# Nanobody mutations against GrpE

The target is the bacterial nucleotide exchange factor GrpE.

Target sequence: MGDSGEGLIDADSRIQERMEELERERKKRHGKTVRDPEKVRAYESLKLARKELEAQLAATTNDRRRTQLNQAIAEVDKRIAEASAALDS

Starting nanobody, numbered sequentially along its chain: EVQLVESGGGLVQPGRSLTLSCAASGFTIDFHRMGWYRQAPGKQRELVAAIIISLKNYADSVKGRFTISRDNAKNSIYLQMNSLRPEDTALYYCAREDPGPGGGRPGYWGQGTQVTVSS

This is the structural model for those sequences.
């Protein structure tokens, strides 16, 4: 009944440490890939709007309308860049 | 949380004007296509007007009489309704379009504000 279990304790400790390391890595990766659903919706809404504006631009030859559409697309692109940056934060 | 609150409805005589307001909270309206819809008794809900950035669209039945506008500082949209007719009588809803299969569809609605045009 002498010395007991130090080898067994070490083996269990290494297994526990490995499991904890794997769990931390999983949480780190999971947390980095998790996106705020509302920010995703804003980004996707702007992408859809850009697609609609491009279609309207392709369908018209009116100079004033084309100027308005190009300005709207530029504004949408600015918002897309902002929304994209917010997703990566 | 996302909320849309309509106001400004009421009973008016034909030919008069009303302004509807929709105050948004929980998101910034700049980033979304916003719209006014209406539902008359016994009819399906229909789009009246929509706005995205500076681009505005109207149903044929209201062109020239209704104007949609946006105030980003108040996070609000408006519907100016001129030359009102009895057929404009409906419950008017503010909506935010969300992306989905086949394009954008309203994903959030307000409670609605009643507009009644009657002698």
């Amino acid at each position: 009944m002498g010395d007991s279990g130090e080898g067994l304790i070490d083996a269990d400790s290494r297994i526990q440490e490995r499991m904890e390391e794997l769990e931390r890595e999983r949480k780190k990766r999971h947390g980095k890939t998790v996106r705020d659903p509302e920010k995703v919706r804003a980004y996707e809404s702007l992408k859809l709007a850009r697609k609609e504006l491009e279609a309207q631009l392709a369908a018209t030859t009116n100079d004033r309308r084309r100027t308005q559409l190009n300005q709207a697309i530029a504004e949408v692109d600015k918002r897309i860049a902002e929304a994209s940056a917010a997703l990566d934060s | 949380e996302v909320q849309l609150v309509e106001s400004g409805g009421g009973l008016v005589q034909p030919g008069r004007s009303l302004t509807l307001s929709c105050a948004a909270s929980g998101f910034t309206i700049d980033f979304h296509r916003m719209g006014w819809y209406r539902q008359a008794p016994g009819k399906q809900r229909e789009l009246v007007a929509a706005i995205i950035i500076s681009l505005k669209n109207y149903a044929d039945s209201v062109k020239g009489r209704f104007t949609i506008s946006r105030d980003n500082a108040k996070n609000s949209i408006y519907l100016q309704m001129n030359s009102l007719r009895p057929e404009d009588t409906a419950l008017y809803y503010c909506a935010r379009e969300d992306p989905g299969p086949g394009g954008g569809r309203p994903g959030y609605w307000g409670q609605g504000t009643q507009v009644t045009v009657s002698s």

All structures and outcomes here are computed predictions, untested by experiment.

## Candidate 1: G103A

Gly103, in the nanobody's CDR3 loop, only grazes target Leu48. With alanine here, the candidate scores below the starting design, which remains the current lead. The model cannot place the mutant reliably, so contacts offer no explanation. The loop may need a backbone shape that glycine adopts more easily.

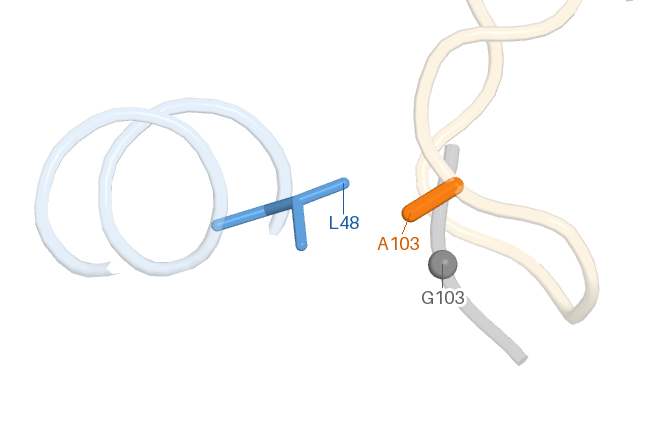
G103A beside target Leu48, with the old side chain in gray, the new one in orange and target residues in blue. The close-ups each come from a single predicted structure, whose polar contacts are dashed; the text goes by what most predictions agree on, which may be fewer bonds.

## Candidate 2: I52D

In CDR2, Ile52 rests against target Ala49. Replacing it with aspartate is predicted to destabilize the complex severely, and the mutation is dropped. No dependable binding geometry emerges. A likely reason is that a carboxylate gives up water on entering an interface, and alanine's methyl group offers nothing in return.

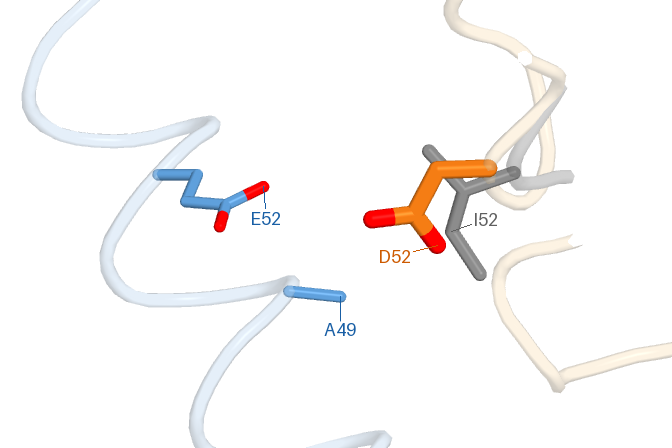
I52D laid onto the earlier design's pose, with target Ala49 and Glu52.

## Candidate 3: R96L

Arg96 of CDR3 forms a salt bridge with target Glu38 while lying near the like charge of target Arg41. Computed binding goes down with leucine, so arginine stays. The mutant's placement is uncertain, but losing the salt bridge plausibly costs more than relieving the repulsion gains.

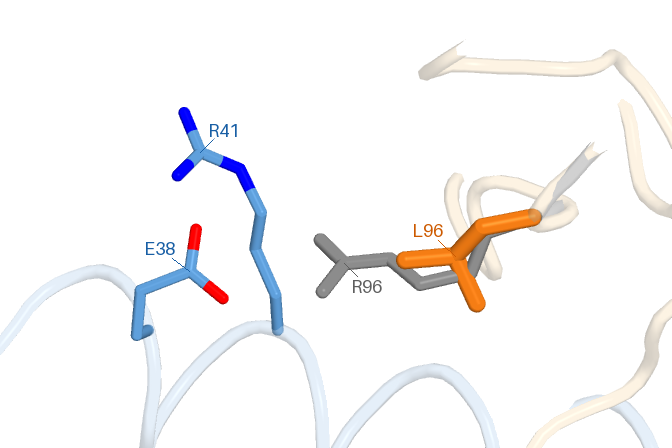
R96L superimposed on the earlier design's pose, with target Glu38 and Arg41.

## Candidate 4: I53L

Ile53 in CDR2 lies against target Glu75, Val76 and Arg79. The leucine variant is expected to be a weaker binder than the current lead and is set aside. It has no trustworthy pose to inspect. Since the two side chains are isomers, this patch may be sensitive to where the branch sits.

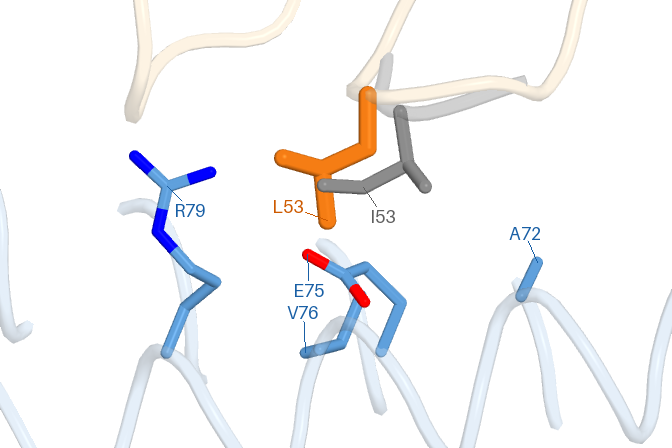
I53L with target Ala72, Glu75, Val76 and Arg79.

## Candidate 5: F31Y and Y108E

Phe31 in CDR1 contacts target Ala42, Leu46, Arg79 and Ala83, while Tyr108 in CDR3 hydrogen-bonds to target Glu38. Together the mutations score below the current lead, and neither is kept. The binding mode is unresolved. An added hydroxyl might fit poorly at position 31, or the glutamate might repel target Glu38, but the effects cannot be separated.

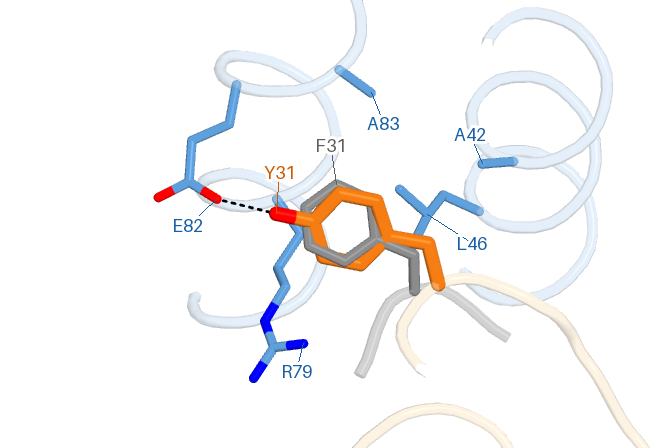
F31Y with target Ala42, Leu46, Arg79, Glu82 and Ala83.

## Candidate 6: R96K

Lysine now replaces binder Arg96, the salt-bridge partner of target Glu38. The swap is predicted to destabilize the complex, leaving the current lead in place. No reliable pose results. Positive charge alone seems insufficient, so arginine's reach or its flat, hydrogen-bonding guanidinium group may matter.

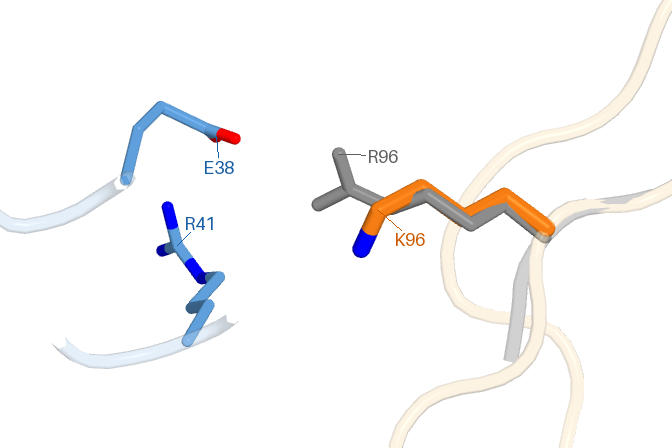
R96K laid onto the earlier design's pose, beside target Glu38 and Arg41.

## Candidate 7: I52M and R96K

This pair changes binder Ile52, which touches target Ala49, and binder Arg96, which pairs with target Glu38. Computed binding goes down, and both mutations are discarded. The model settles on no clear arrangement. Because R96K is unfavorable alone, the result says little about methionine.

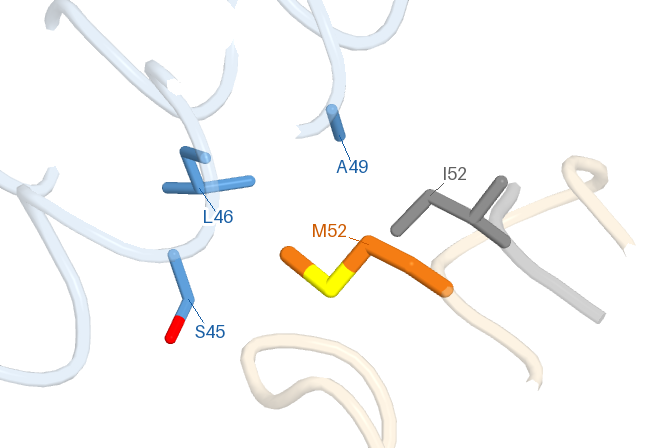
I52M with target Ser45, Leu46 and Ala49.

## Candidate 8: G104F

Gly104 in CDR3 makes only glancing contact with target Leu48. Phenylalanine here is predicted to stabilize the complex, and this candidate becomes the current lead.

The ring lies across target Ser45, Leu48, Ala49 and Glu52. Elsewhere, binder Pro99 reaches target Leu48 and the backbone of binder Phe31 hydrogen-bonds to target Ser45, while binder Tyr108 loses its hydrogen bond to target Glu38. The gain could come from covering more of the helix, or simply from restraining the loop by removing a glycine.

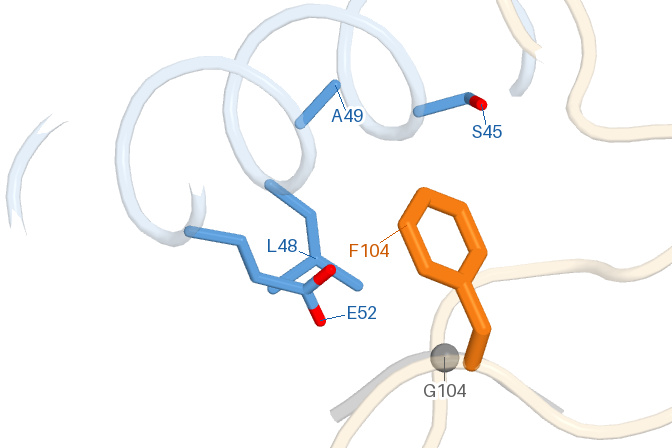
G104F with target Ser45, Leu48, Ala49 and Glu52.

## Candidate 9: H32F

His32 of CDR1 sits against target Arg41 and Ala42. The phenylalanine variant scores above the current lead and replaces it, carrying G104F along. Phe32 keeps both contacts and adds target Ser45. A slightly larger, less polar ring probably covers this stretch of helix with a smaller cost for shedding water.

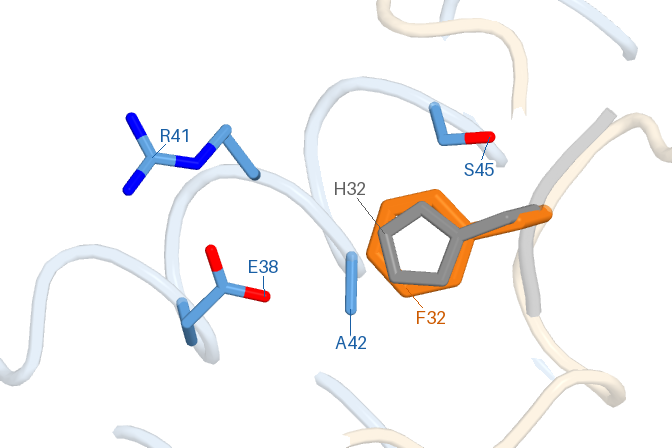
H32F with target Glu38, Arg41, Ala42 and Ser45.

## Candidate 10: F104L

Binder Phe104 covers target Ser45, Leu48, Ala49 and Glu52. With leucine, computed binding is about the same, so phenylalanine is retained. Leu104 loses only the contact with target Glu52, which now forms a salt bridge with binder Arg33, and binder Asn57 gains a hydrogen bond to target Arg65. An aromatic ring appears unnecessary here.

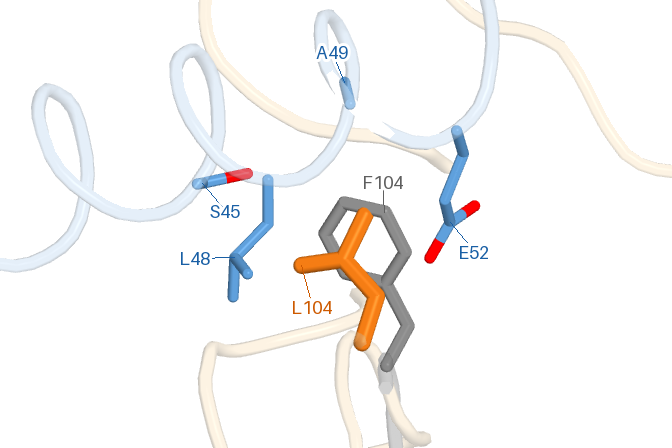
F104L with target Ser45, Leu48, Ala49 and Glu52.

## Candidate 11: L55I

Leu55 in CDR2 leans on target Leu53. The isoleucine variant is expected to be a stronger binder, and L55I joins H32F and G104F in the current lead. Ile55 still touches target Leu53 and also reaches target Ala72. Moving the branch closer to the backbone likely improves the fit between these nonpolar side chains without adding bulk.

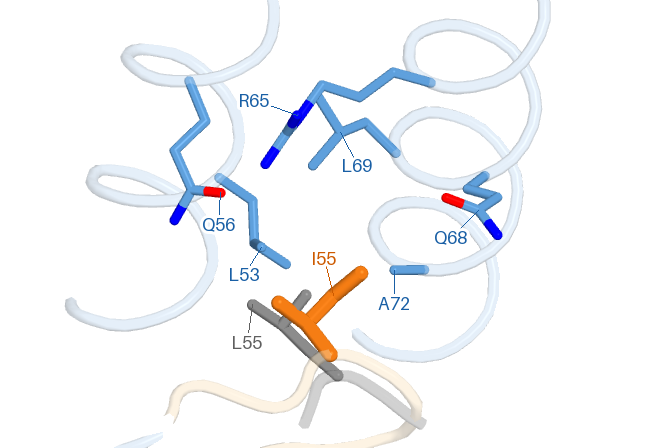
L55I with target Leu53, Gln56, Arg65, Gln68, Leu69 and Ala72.

## Candidate 12: Y108F

In the current lead, Tyr108 of CDR3 only brushes target Glu38 and Arg41. Removing its hydroxyl leaves computed binding essentially unchanged, and tyrosine stays. Phe108 makes just a faint contact with target Glu38. With the earlier hydrogen bond already gone, the hydroxyl presumably has little to contribute.

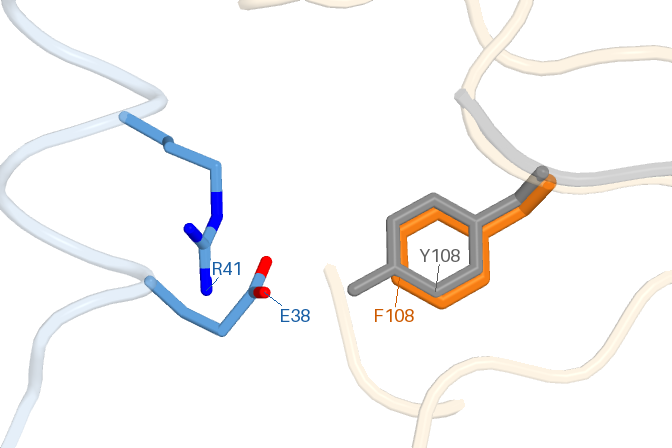
Y108F with target Glu38 and Arg41.

## Candidate 13: I53R and R96H

Binder Ile53 now contacts target Glu75 and Val76, and binder Arg96 still bridges to target Glu38. The double mutant scores far below the current lead and is rejected. Its position on the target is uncertain. Arginine may be too long and polar for the patch at target Val76, and histidine is short and mostly neutral for a salt-bridge partner. Either or both could be responsible.

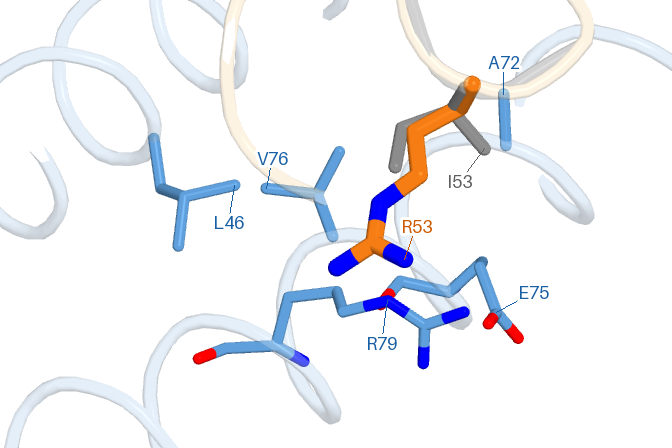
I53R laid onto the earlier design's pose, with target Leu46, Ala72, Glu75, Val76 and Arg79.

## Candidate 14: R96Y and F104I

Both mutations fall in CDR3, where Arg96 pairs with target Glu38 and Phe104 spans target Ser45, Leu48, Ala49 and Glu52. Computed binding goes down sharply, so neither is carried forward.

The nanobody shifts, leaving its Tyr96 skimming target Arg41 and its Ile104 without a lasting contact. Binder Ile52 picks up target Glu52 and Leu53, binder Ile55 reaches target Leu69, and binder Asp30 loses its packing against target Arg79. The missing salt bridge at position 96 is a plausible cause, given the single mutations there, although F104I may contribute.

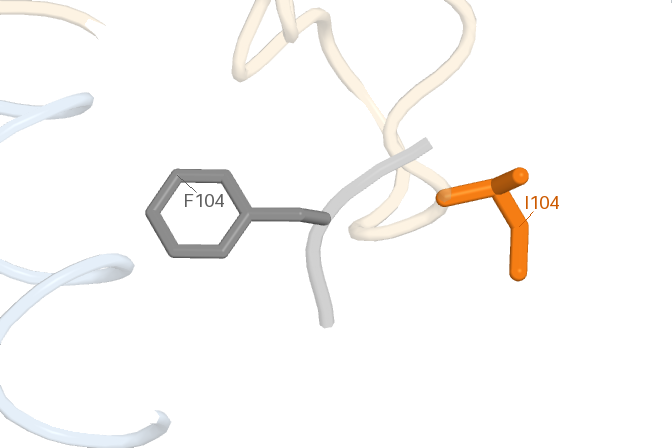
F104I with the old binder laid onto the new pose and no target residue near enough to draw.

## Candidate 15: D30K

Asp30 in CDR1 lies against target Arg79 and forms a salt bridge with it. The charge reversal scores about level with the current lead and is not adopted. Lys30 stays against target Arg79, now a like charge, but bridges to target Glu82, which binder Phe31 also contacts. One ion pair apparently substitutes for another.

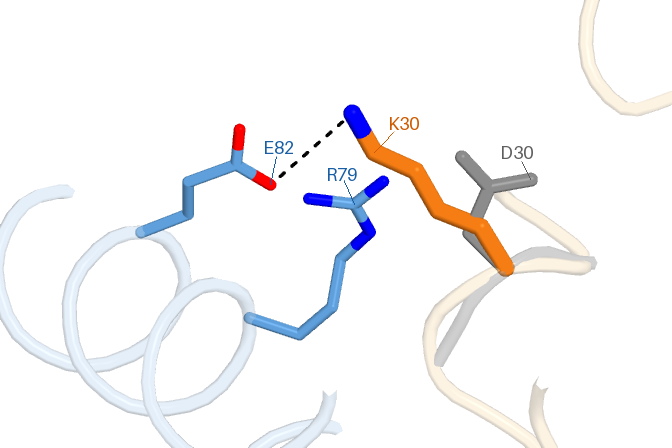
D30K with target Arg79 and Glu82.

## Candidate 16: F31D

Binder Phe31 touches target Ala42, Leu46 and Arg79, and its backbone hydrogen-bonds to target Ser45. Aspartate is predicted to leave the complex about as stable, so the current lead stands.

Asp31 keeps the backbone bond and the contact with target Ala42, loses target Leu46 and forms a salt bridge with target Arg79. Binder Asp30 adds a backbone hydrogen bond to that arginine, and binder Ile55 meets target Leu69. These gains may offset the lost ring.

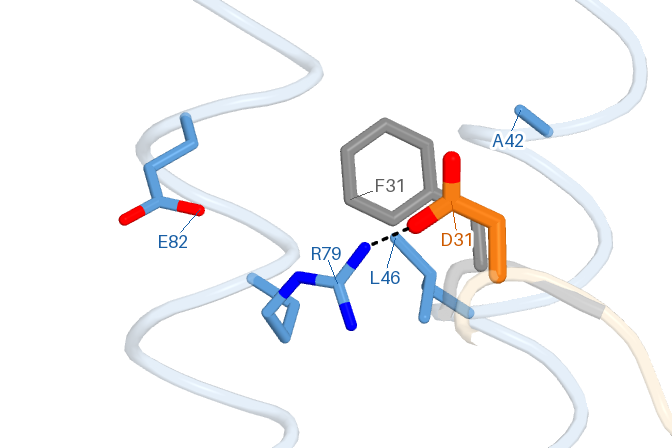
F31D with target Ala42, Leu46, Arg79 and Glu82.

## Candidate 17: F104S

Serine replaces binder Phe104, removing the ring that lies over target Ser45, Leu48, Ala49 and Glu52. Computed binding hardly moves, and Phe104 remains. Ser104 only grazes target Leu48 and Glu52, so extensive packing seems dispensable in this background. As leucine and serine both match phenylalanine, the benefit of G104F may come mainly from replacing a flexible glycine.

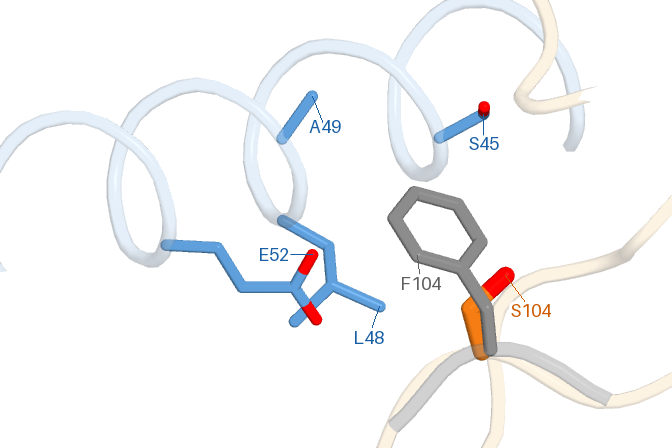
F104S with target Ser45, Leu48, Ala49 and Glu52.

## Candidate 18: D98E

Asp98 of CDR3 has only marginal contact with target Arg41. The glutamate variant is expected to bind about as well as the current lead, which is kept. Glu98 is just as loosely engaged with that arginine, suggesting that the extra methylene creates no useful ion pair.

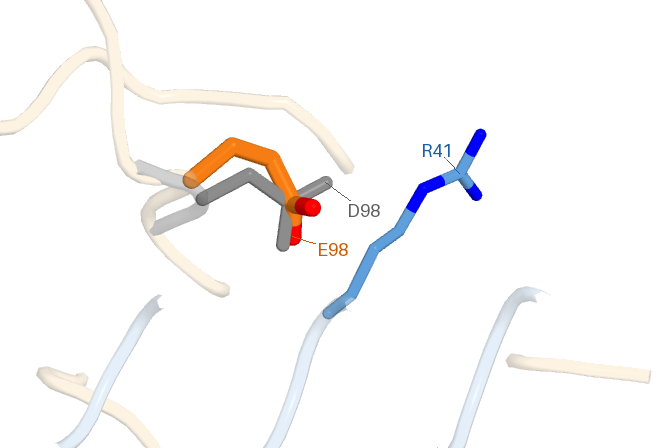
D98E with target Arg41.

## Candidate 19: F31I and E97N

Phe31 in CDR1 contacts target Ala42, Leu46 and Arg79, with a backbone hydrogen bond to target Ser45. Glu97 in CDR3 has no persistent target contact. Mutating both is predicted to stabilize the complex, making this candidate the current lead.

Ile31 keeps the packing partners but not the hydrogen bond, and Asn97 likewise stays out of steady contact. Binder Arg33 gains a salt bridge with target Glu52, binder Ile55 reaches target Leu69, and binder Lys56 makes a backbone hydrogen bond to target Arg65. Binder Asp30 loses its packing against target Arg79. These scattered changes suggest that the loops settle differently, but neither mutation can be credited alone.

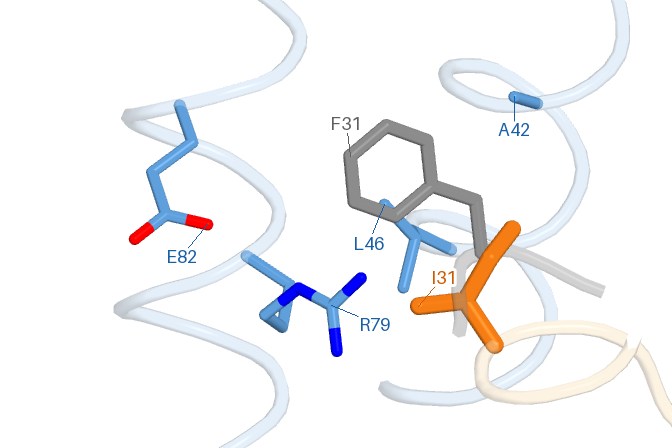
F31I with target Ala42, Leu46, Arg79 and Glu82.

## The design with F31I, H32F, L55I, E97N and G104F

Candidate 19 is the best design overall. It scores far above the starting nanobody, and its interface is modelled with confidence.

Final sequence: EVQLVESGGGLVQPGRSLTLSCAASGFTIDIFRMGWYRQAPGKQRELVAAIIISIKNYADSVKGRFTISRDNAKNSIYLQMNSLRPEDTALYYCARNDPGPGGFRPGYWGQGTQVTVSS

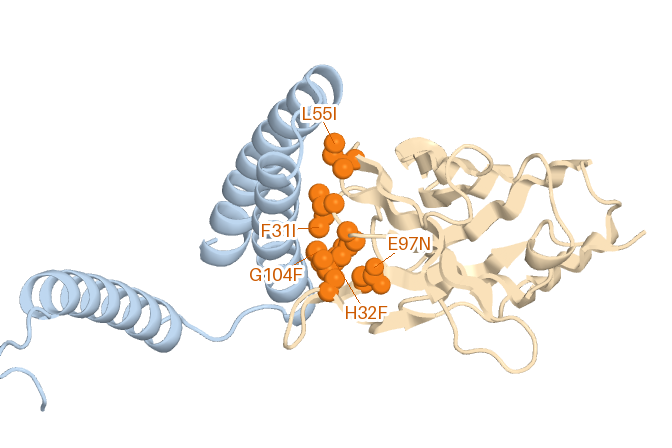
The whole final complex, with the target in pale blue, the binder in pale orange and side chains that differ from the start as orange spheres.

## What GrpE wants from a binder

The predictions favor well-fitted nonpolar side chains laid along the target's helices. In CDR1, Ile31 and Phe32 together cover target Ala42, Ser45, Leu46 and Arg79. Position 32 prefers phenylalanine to histidine, while position 31 also tolerates aspartate. In CDR2, Ile53 meets target Ala72, Glu75 and Val76, and Ile55 meets target Leu53, Gln68, Leu69 and Ala72. Isoleucine scores above leucine at both positions, so shape appears to count.

In CDR3, the predictions favor arginine at position 96, paired with target Glu38, and even lysine falls short. Binder Pro99 and Phe104 sit around target Leu48, but position 104 accepts leucine or serine too and may chiefly need to avoid glycine. Salt bridges from binder Asp30 to target Arg79 and from binder Arg33 to target Glu52 supplement the packing. The mutations D30K, D98E and Y108F each make little computed difference.

The changes to avoid, by these predictions, are replacing binder Arg96, putting aspartate at binder position 52, reshaping binder Ile53 and exchanging binder Gly103 for alanine.